Designing a minibinder against a Bacteroidia replication initiation protein

An arginine stands out at this site on the target, a replication initiation protein from Bacteroidia. It sits beside a group of tyrosines on a helical surface, facing acidic side chains of a 71-residue minibinder.

Target sequence: MNIKNRNDYISLKKELRFNSSDYQDTQVVDMTQKAVDYTYDNLKEPENIYEGYDIEFEAEITDIALSIDAHLQKNKKNKKSHVIRKFILDVINTEKYKKGRSGFIYLLYILKMDDSLKQIAIEKKDFWNSSRMAFQLLYALYRRKIRGFSQEAETLIMNFPKDTELKQYAYKYIEQQTNEIYKIL

Starting binder: MSTHAYMAAKILATEGVDVEAAEKVLEHTELGSKLFDALQDFYEENPDASDEEVKEFLEKAVEKLKKELNA

Backbone model:
């Protein structure tokens, strides 16, 4: 499906969500890449106030990730696809999508991509410097019970003191790590 | 606005559950974050949930949130 306007973009997201059994993994990647390109090329001014996103396309890229989430909840074959998983990682590694990549980090949690989450947490220091990006990474680490990032969680509490949601999950993550250490003793 | 409140509001709007609820979720970030986290628990407990079951869960969760806002 070629995207010529916003109605095509909206329809493509609906197709991913509602006709999930109709699409092979390569088609999902093609559709999603076109949607991401449309938002980057055409959605530059915020129409609504989305705190934590600097411009509209970042919020829309995250919304595309939510459409992929809905698709994968209904298409278990594509949930296992290495083609889709590689595409998700490719988006995460594409710096021009900025904070919009936070929704794709959430997909790593949904897909249980623990090795990728761990690698990102170790190697992508800039993700820890964005409260939006760091939050999704920390949430994923917490839900997946991935050990070893209590220092990063403590740093987030200090660096983003007004972000109540981030602090809540940073404390939860630290407590989870402490409880695991106590149980080992 | 929290990330999870934003995501919860988008999900509510997409499901057509209640437009006013989606707007209130954006205004009351703690409740939106709770809704999003509860949805993740629901998916983990119900991996084969139908669209109707997800919508029913969301409708019940929204009713609970409305009671909390009016308390």
């Amino acid at each position: 499906m070629n995207i010529k306007n916003r109605n095509d973009y909206i329809s493509l997201k609906k197709e991913l969500r509602f006709n999930s059994s109709d699409y092979q993994d390569t088609q999902v990647v093609d559709m999603t890449q076109k949607a991401v390109d449309y938002t980057y090329d055409n959605l530059k001014e915020p129409e609504n106030i989305y705190e934590g996103y600097d411009i509209e396309f970042e919020a829309e890229i995250t919304d595309i990730a939510l459409s992929i989430d809905a698709h994968l909840q209904k298409n278990k074959k594509n949930k296992k696809s290495h083609v889709i998983r590689k595409f998700i990682l490719d988006v995460i590694n594409t710096e021009k999508y900025k904070k919009g990549r936070s929704g794709f980090i959430y997909l790593l949690y949904i897909l249980k991509m623990d090795d990728s989450l761990k690698q990102i947490a170790i190697e992508k220091k800039d993700f820890w410097n964005s409260s939006r990006m760091a939050f999704q990474l920390l949430y994923a680490l917490y839900r997946r019970k991935i050990r070893g990032f209590s220092q990063e969680a403590e740093t987030l509490i200090m660096n983003f003191p007004k972000d109540t949601e981030l602090k809540q999950y940073a404390y939860k993550y630290i407590e989870q790590q402490t409880n695991e250490i106590y149980k080992i003793l | 606005m929290s990330t999870h409140a934003y995501m919860a509001a988008k999900i509510l709007a997409t499901e057509g559950v209640d437009v006013e609820a989606a707007e209130k979720v954006l205004e009351h970030t703690e409740l939106g974050s709770k809704l999003f986290d509860a949805l993740q628990d629901f998916y983990e407990e119900n991996p084969d949930a139908s669209d109707e079951e997800v919508k029913e869960f969301l409708e019940k969760a929204v009713e609970k949130l409305k009671k909390e806002l009016n308390a």

All structures and outcomes here are predicted by models, and none has been checked by experiment. Every replacement is in the binder, and each mutant is compared with the parent sequence, the best design so far.

Problem 1. Binder Phe36, in helix 3, rests against target Tyr106 and Tyr139. What follows from changing phenylalanine 36 to serine? Solution. Predicted affinity falls sharply, and no reliable bound arrangement emerges. A small polar side chain probably cannot fill the ring's place against the tyrosines.

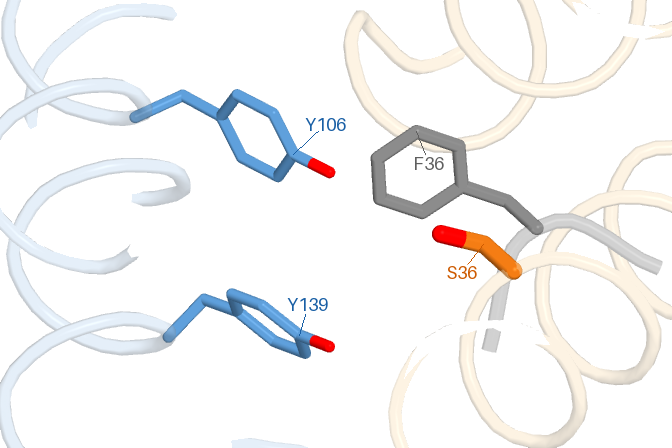
Phenylalanine 36 to serine, with the old side chain in gray, the new one in orange, and target Tyr106 and Tyr139 in blue. In every panel, a dashed line is a polar contact in that particular model; only those that persist from model to model count as bonds in the text.

Problem 2. Binder Ser2, in the opening loop, hydrogen-bonds to target Glu165; Tyr6, in helix 1, lies against target Tyr50 and Tyr53; and Asp41, in helix 3, pairs with target Arg143. How does a mutant combining serine 2 to proline, tyrosine 6 to lysine and aspartate 41 to leucine fare? Solution. It is expected to be a much weaker binder. Its placement is uncertain, and the loss of a hydroxyl, a ring or a negative charge could each contribute.

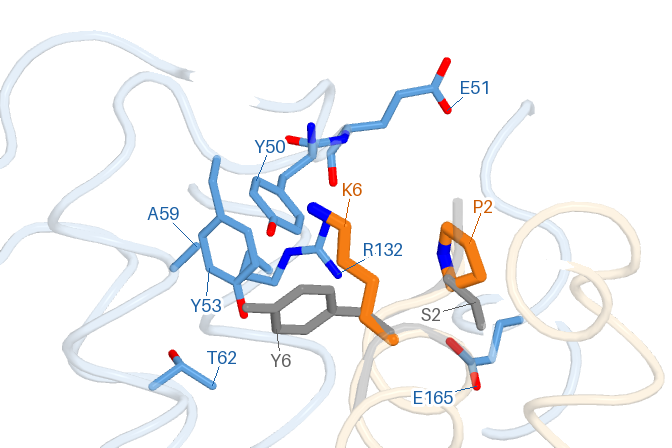
Tyrosine 6 to lysine and serine 2 to proline, overlaid on the parent's pose near target Tyr50, Tyr53 and Glu165.

Problem 3. Binder Asp37, in helix 3, hydrogen-bonds to target Tyr139 and Tyr169 and forms a salt bridge with Arg143. What does aspartate 37 to isoleucine do? Solution. It is predicted to weaken binding greatly, leaving no dependable pose. The likely reason is that a hydrocarbon side chain can neither accept hydrogen bonds nor balance the arginine's charge.

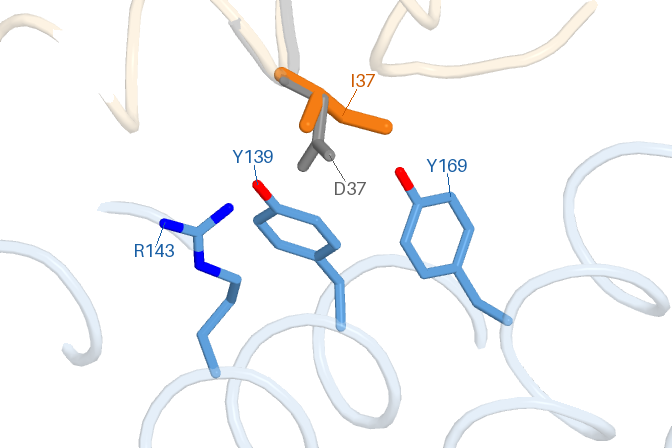
Aspartate 37 to isoleucine, beside target Tyr139, Arg143 and Tyr169.

Problem 4. What comes of phenylalanine 36 to tyrosine, which adds a hydroxyl to the ring facing target Tyr106 and Tyr139? Solution. Predicted affinity is about the same, and the parent sequence stays. The new ring meets the same tyrosines, suggesting that aromatic packing is what counts. Elsewhere, binder His4 gains contact with target Tyr169, and binder Tyr6 with target Asp63 and Leu66, while binder Asp37 loses its salt bridge.

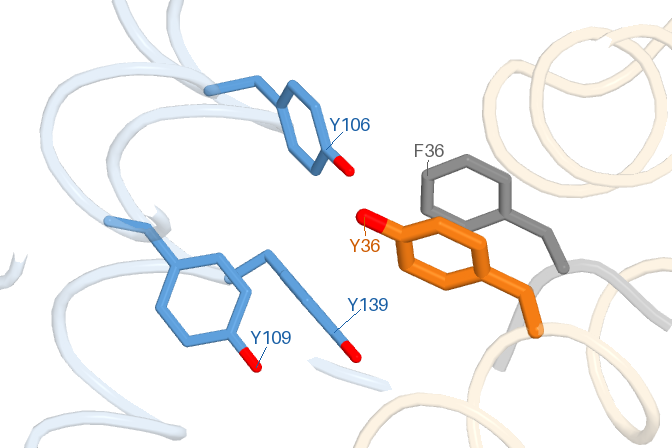
Phenylalanine 36 to tyrosine, among target Tyr106, Tyr109 and Tyr139.

Problem 5. Aspartate 37 to phenylalanine puts a ring where a carboxylate meets target Tyr139, Arg143 and Tyr169. What is the effect? Solution. Predicted affinity falls. The binder adopts a different pose, with Phe37 against target Thr62 and Arg132, perhaps because the original polar surroundings suit the ring poorly.

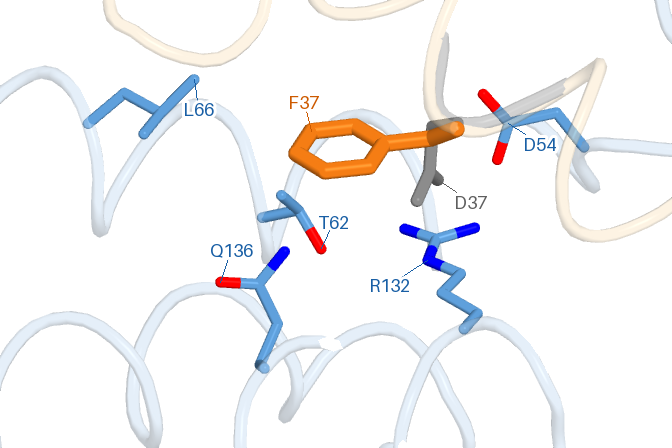
Aspartate 37 to phenylalanine, with the old binder overlaid on the new pose near target Thr62 and Arg132.

Problem 6. How does aspartate 37 to glycine fare, removing the side chain that reaches target Tyr139, Arg143 and Tyr169? Solution. This mutant is expected to be a weaker binder and cannot be placed with confidence. Glycine adds no bulk, so lost polar bonds, and possibly a looser helix, are likelier causes than crowding.

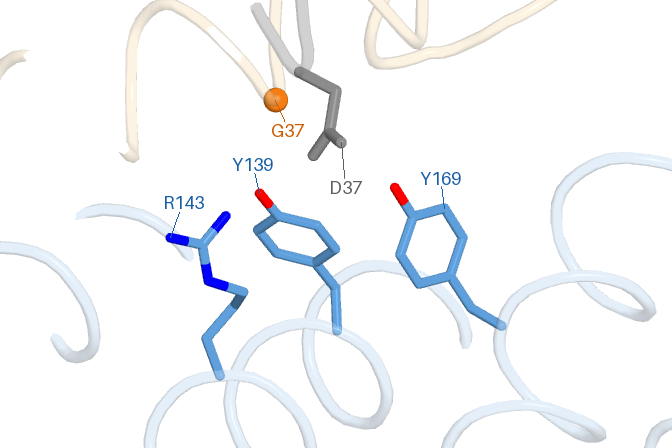
Aspartate 37 to glycine, with target Tyr139, Arg143 and Tyr169.

Problem 7. Binder Glu15, in helix 1, has no lasting target contact; Phe36 meets target Tyr106 and Tyr139; and Glu44, in helix 3, bonds to target Tyr109 and Arg143. What results from glutamate 15 to lysine, phenylalanine 36 to leucine and glutamate 44 to methionine? Solution. Together they are predicted to weaken binding severely, and the pose is unresolved. Losing the ring or the salt bridge to Arg143 may be responsible, but the effects cannot be separated.

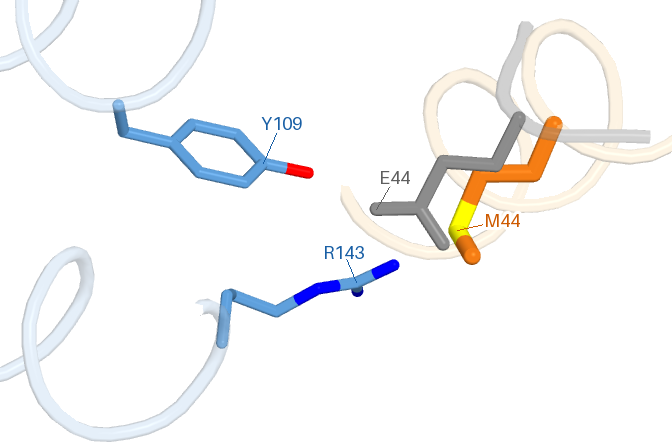
Glutamate 44 to methionine, overlaid on the parent's pose beside target Tyr109 and Arg143.

Problem 8. What happens with aspartate 37 to valine, a similarly sized residue at the position facing target Tyr139, Arg143 and Tyr169? Solution. Predicted affinity drops, with no trustworthy pose. As with isoleucine, phenylalanine and glycine, the missing carboxylate is the probable cause. The contacts do not explain why isoleucine costs the most.

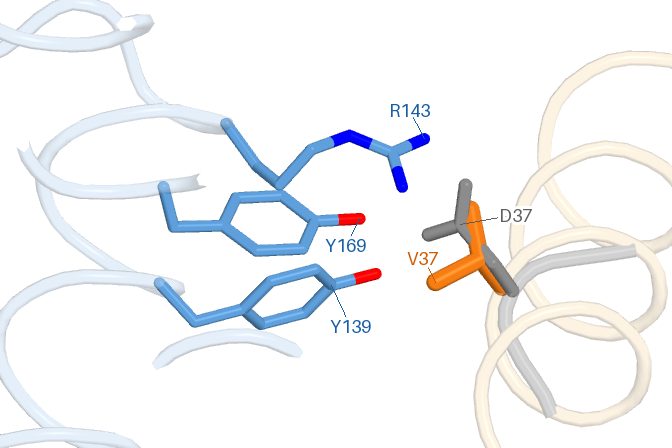
Aspartate 37 to valine, near target Tyr139, Arg143 and Tyr169.

Problem 9. In binder helix 1, Thr3 hydrogen-bonds to target Arg132 and touches Phe135 and Gln136, His4 lies against target Phe135 and Tyr139, and Thr14 meets target Arg17. What do threonine 3 to isoleucine, histidine 4 to leucine and threonine 14 to isoleucine do together? Solution. They are predicted to strengthen binding, and this mutant becomes the parent sequence. Ile3 rests on target Arg132 and Phe135, Leu4 additionally reaches target Glu165 and Tyr169, and Ile14 adds target Leu66. Broader nonpolar packing probably helps, though no single replacement can take the credit.

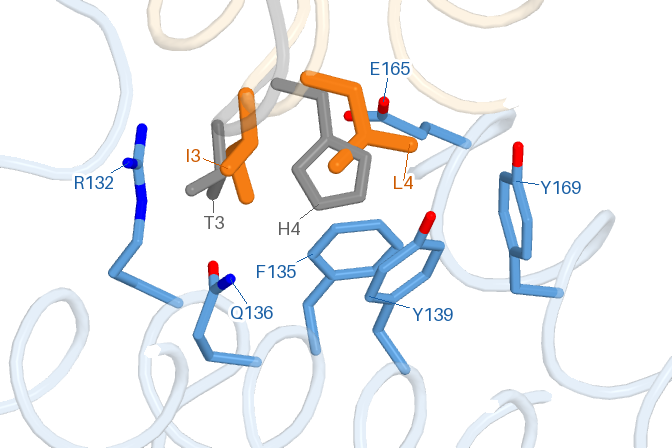
Histidine 4 to leucine and threonine 3 to isoleucine, with target Arg132, Phe135, Tyr139, Glu165 and Tyr169.

Problem 10. Binder Gln40, in helix 3, leans on target Tyr109 and hydrogen-bonds to it. What follows from glutamine 40 to glutamate? Solution. Predicted affinity falls steeply. Glu40 keeps those contacts and adds a hydrogen bond to target Tyr106, so the contacts do not account for the result. One possibility is the cost of partly burying a charge.

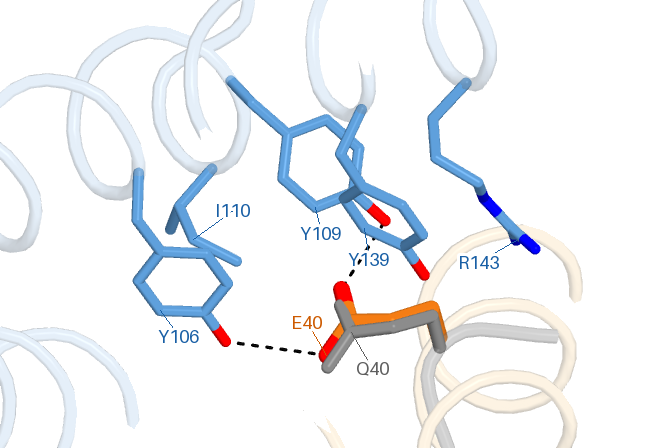
Glutamine 40 to glutamate, among target Tyr106, Tyr109 and Tyr139.

Problem 11. Binder Met7, in helix 1, touches target Leu66 and Tyr106; Phe36 meets target Tyr106 and Tyr139; and Asp41 pairs with target Arg143. How do methionine 7 to histidine, phenylalanine 36 to valine and aspartate 41 to serine fare together? Solution. A far weaker binder is expected, with no settled placement. The combination probably sacrifices both nonpolar packing and a salt bridge, in unknown shares.

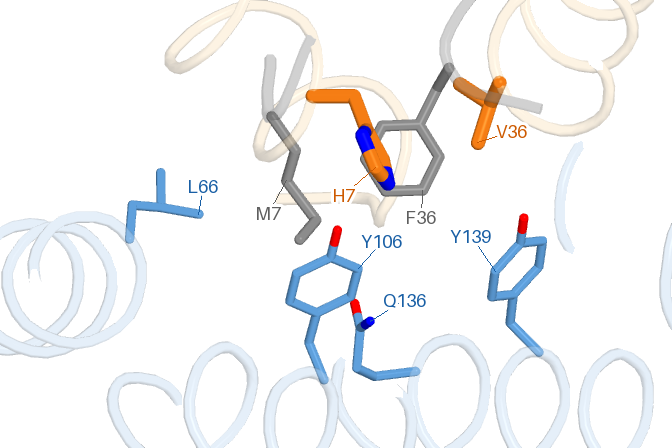
Methionine 7 to histidine and phenylalanine 36 to valine, near target Leu66, Tyr106 and Tyr139.

Problem 12. Binder Leu4 sits among target Phe135, Tyr139, Glu165 and Tyr169. What does leucine 4 to lysine do? Solution. It is predicted to weaken binding greatly. Lys4 keeps these neighbours and hydrogen-bonds to Tyr169, but its backbone and binder Ser33 lose their bonds to Glu165, and binder Asp37 loses its salt bridge. A charge in this largely aromatic patch may unsettle the nearby polar network.

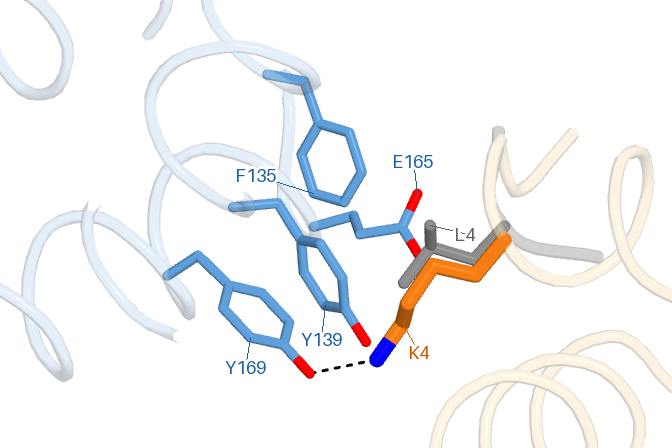
Leucine 4 to lysine, with target Phe135, Tyr139, Glu165 and Tyr169.

Problem 13. What comes of phenylalanine 36 to alanine, leaving a methyl group where the ring meets target Tyr106 and Tyr139? Solution. Predicted affinity falls a long way. Ala36 only grazes Tyr139, the binder shifts, and the backbone of its Leu4 loses a hydrogen bond to target Glu165. The ring seems to help seat the whole binder.

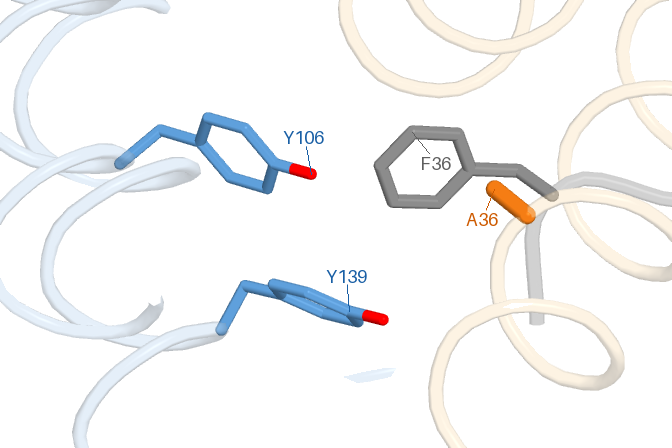
Phenylalanine 36 to alanine, beside target Tyr106 and Tyr139.

Problem 14. In the current parent sequence, Tyr6 just brushes target Ala59 and Thr62. What is the effect of tyrosine 6 to phenylalanine? Solution. Predicted affinity rises, and the replacement is carried forward. Phe6 settles against both residues, although binder Lys10 loses its salt bridge to target Asp63. Without the hydroxyl, the ring may fit more closely against these small side chains.

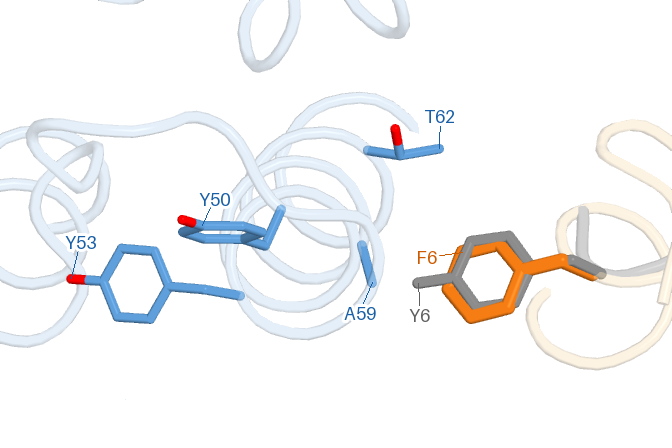
Tyrosine 6 to phenylalanine, near target Tyr50, Tyr53, Ala59 and Thr62.

Problem 15. Along binder helix 3, Ser33 hydrogen-bonds to target Glu165 and touches Tyr169, Phe36 meets target Tyr106 and Tyr139, and Glu44 pairs with target Arg143. What results from serine 33 to glycine, phenylalanine 36 to glycine and glutamate 44 to histidine? Solution. The mutant is expected to be a much weaker binder, and no convincing pose appears. Earlier mutants suggest that losing the ring could suffice, but lost polar bonds and a more flexible helix may also matter.

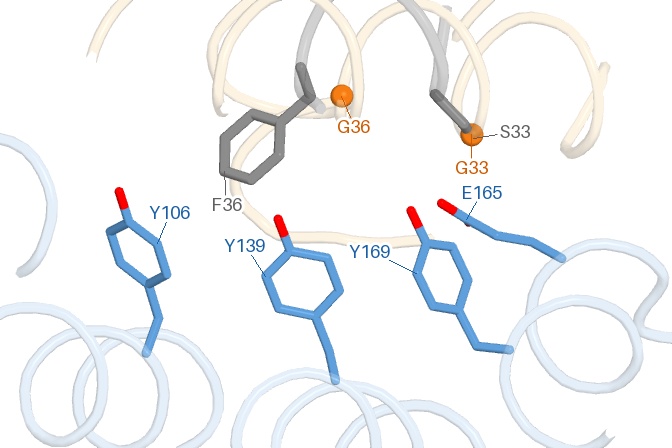
Serine 33 to glycine and phenylalanine 36 to glycine, with target Tyr106, Tyr139, Glu165 and Tyr169.

Problem 16. Binder Tyr43, in helix 3, makes only glancing contact with target Gln73. How does tyrosine 43 to arginine fare? Solution. It is predicted to strengthen binding and is kept. Arg43 forms a salt bridge with target Asp69, lies along Gln73 and hydrogen-bonds to Tyr106. Its long, positive side chain apparently reaches partners that the tyrosine leaves unused.

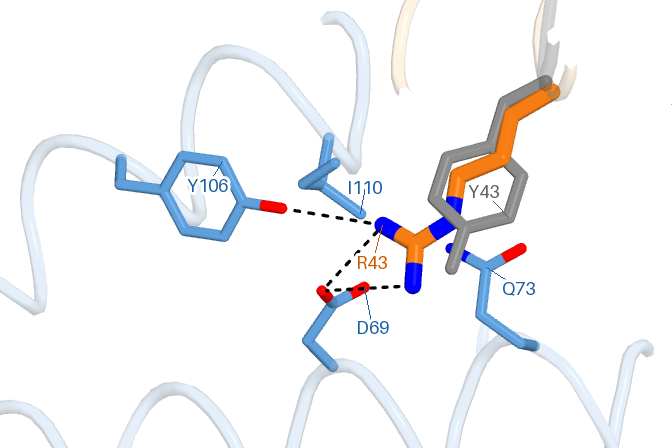
Tyrosine 43 to arginine, beside target Asp69, Gln73 and Tyr106.

The best design overall combines threonine 3 to isoleucine, histidine 4 to leucine, tyrosine 6 to phenylalanine, threonine 14 to isoleucine and tyrosine 43 to arginine. Its interface is modelled with confidence, and its predicted affinity is far above that of the starting binder.

Final binder: MSILAFMAAKILAIEGVDVEAAEKVLEHTELGSKLFDALQDFREENPDASDEEVKEFLEKAVEKLKKELNA

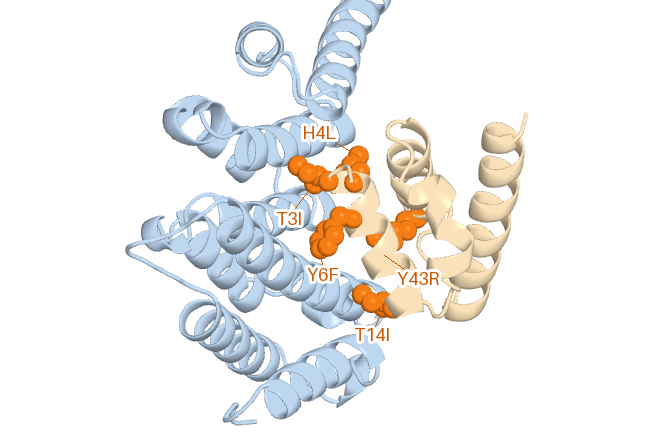
The final complex, with the target in pale blue, the binder in pale orange, and side chains that differ from the start as orange spheres.

On binder helix 3, the predictions favor an aromatic ring at position 36 against target Tyr106 and Tyr139, aspartate at 37 for target Tyr139, Arg143 and Tyr169, neutral glutamine at 40, and arginine at 43 for target Asp69. Binder Asp41 and Glu44 also pair with target Arg143, though neither is replaced alone.

On helix 1, they favor nonpolar side chains: phenylalanine at 6 against target Ala59 and Thr62 and, as a group, Ile3 and Leu4 near target Phe135 with Ile14 near target Leu66. They argue against a small residue at binder position 36, loss of the carboxylate at 37, lysine at 4 and glutamate at 40.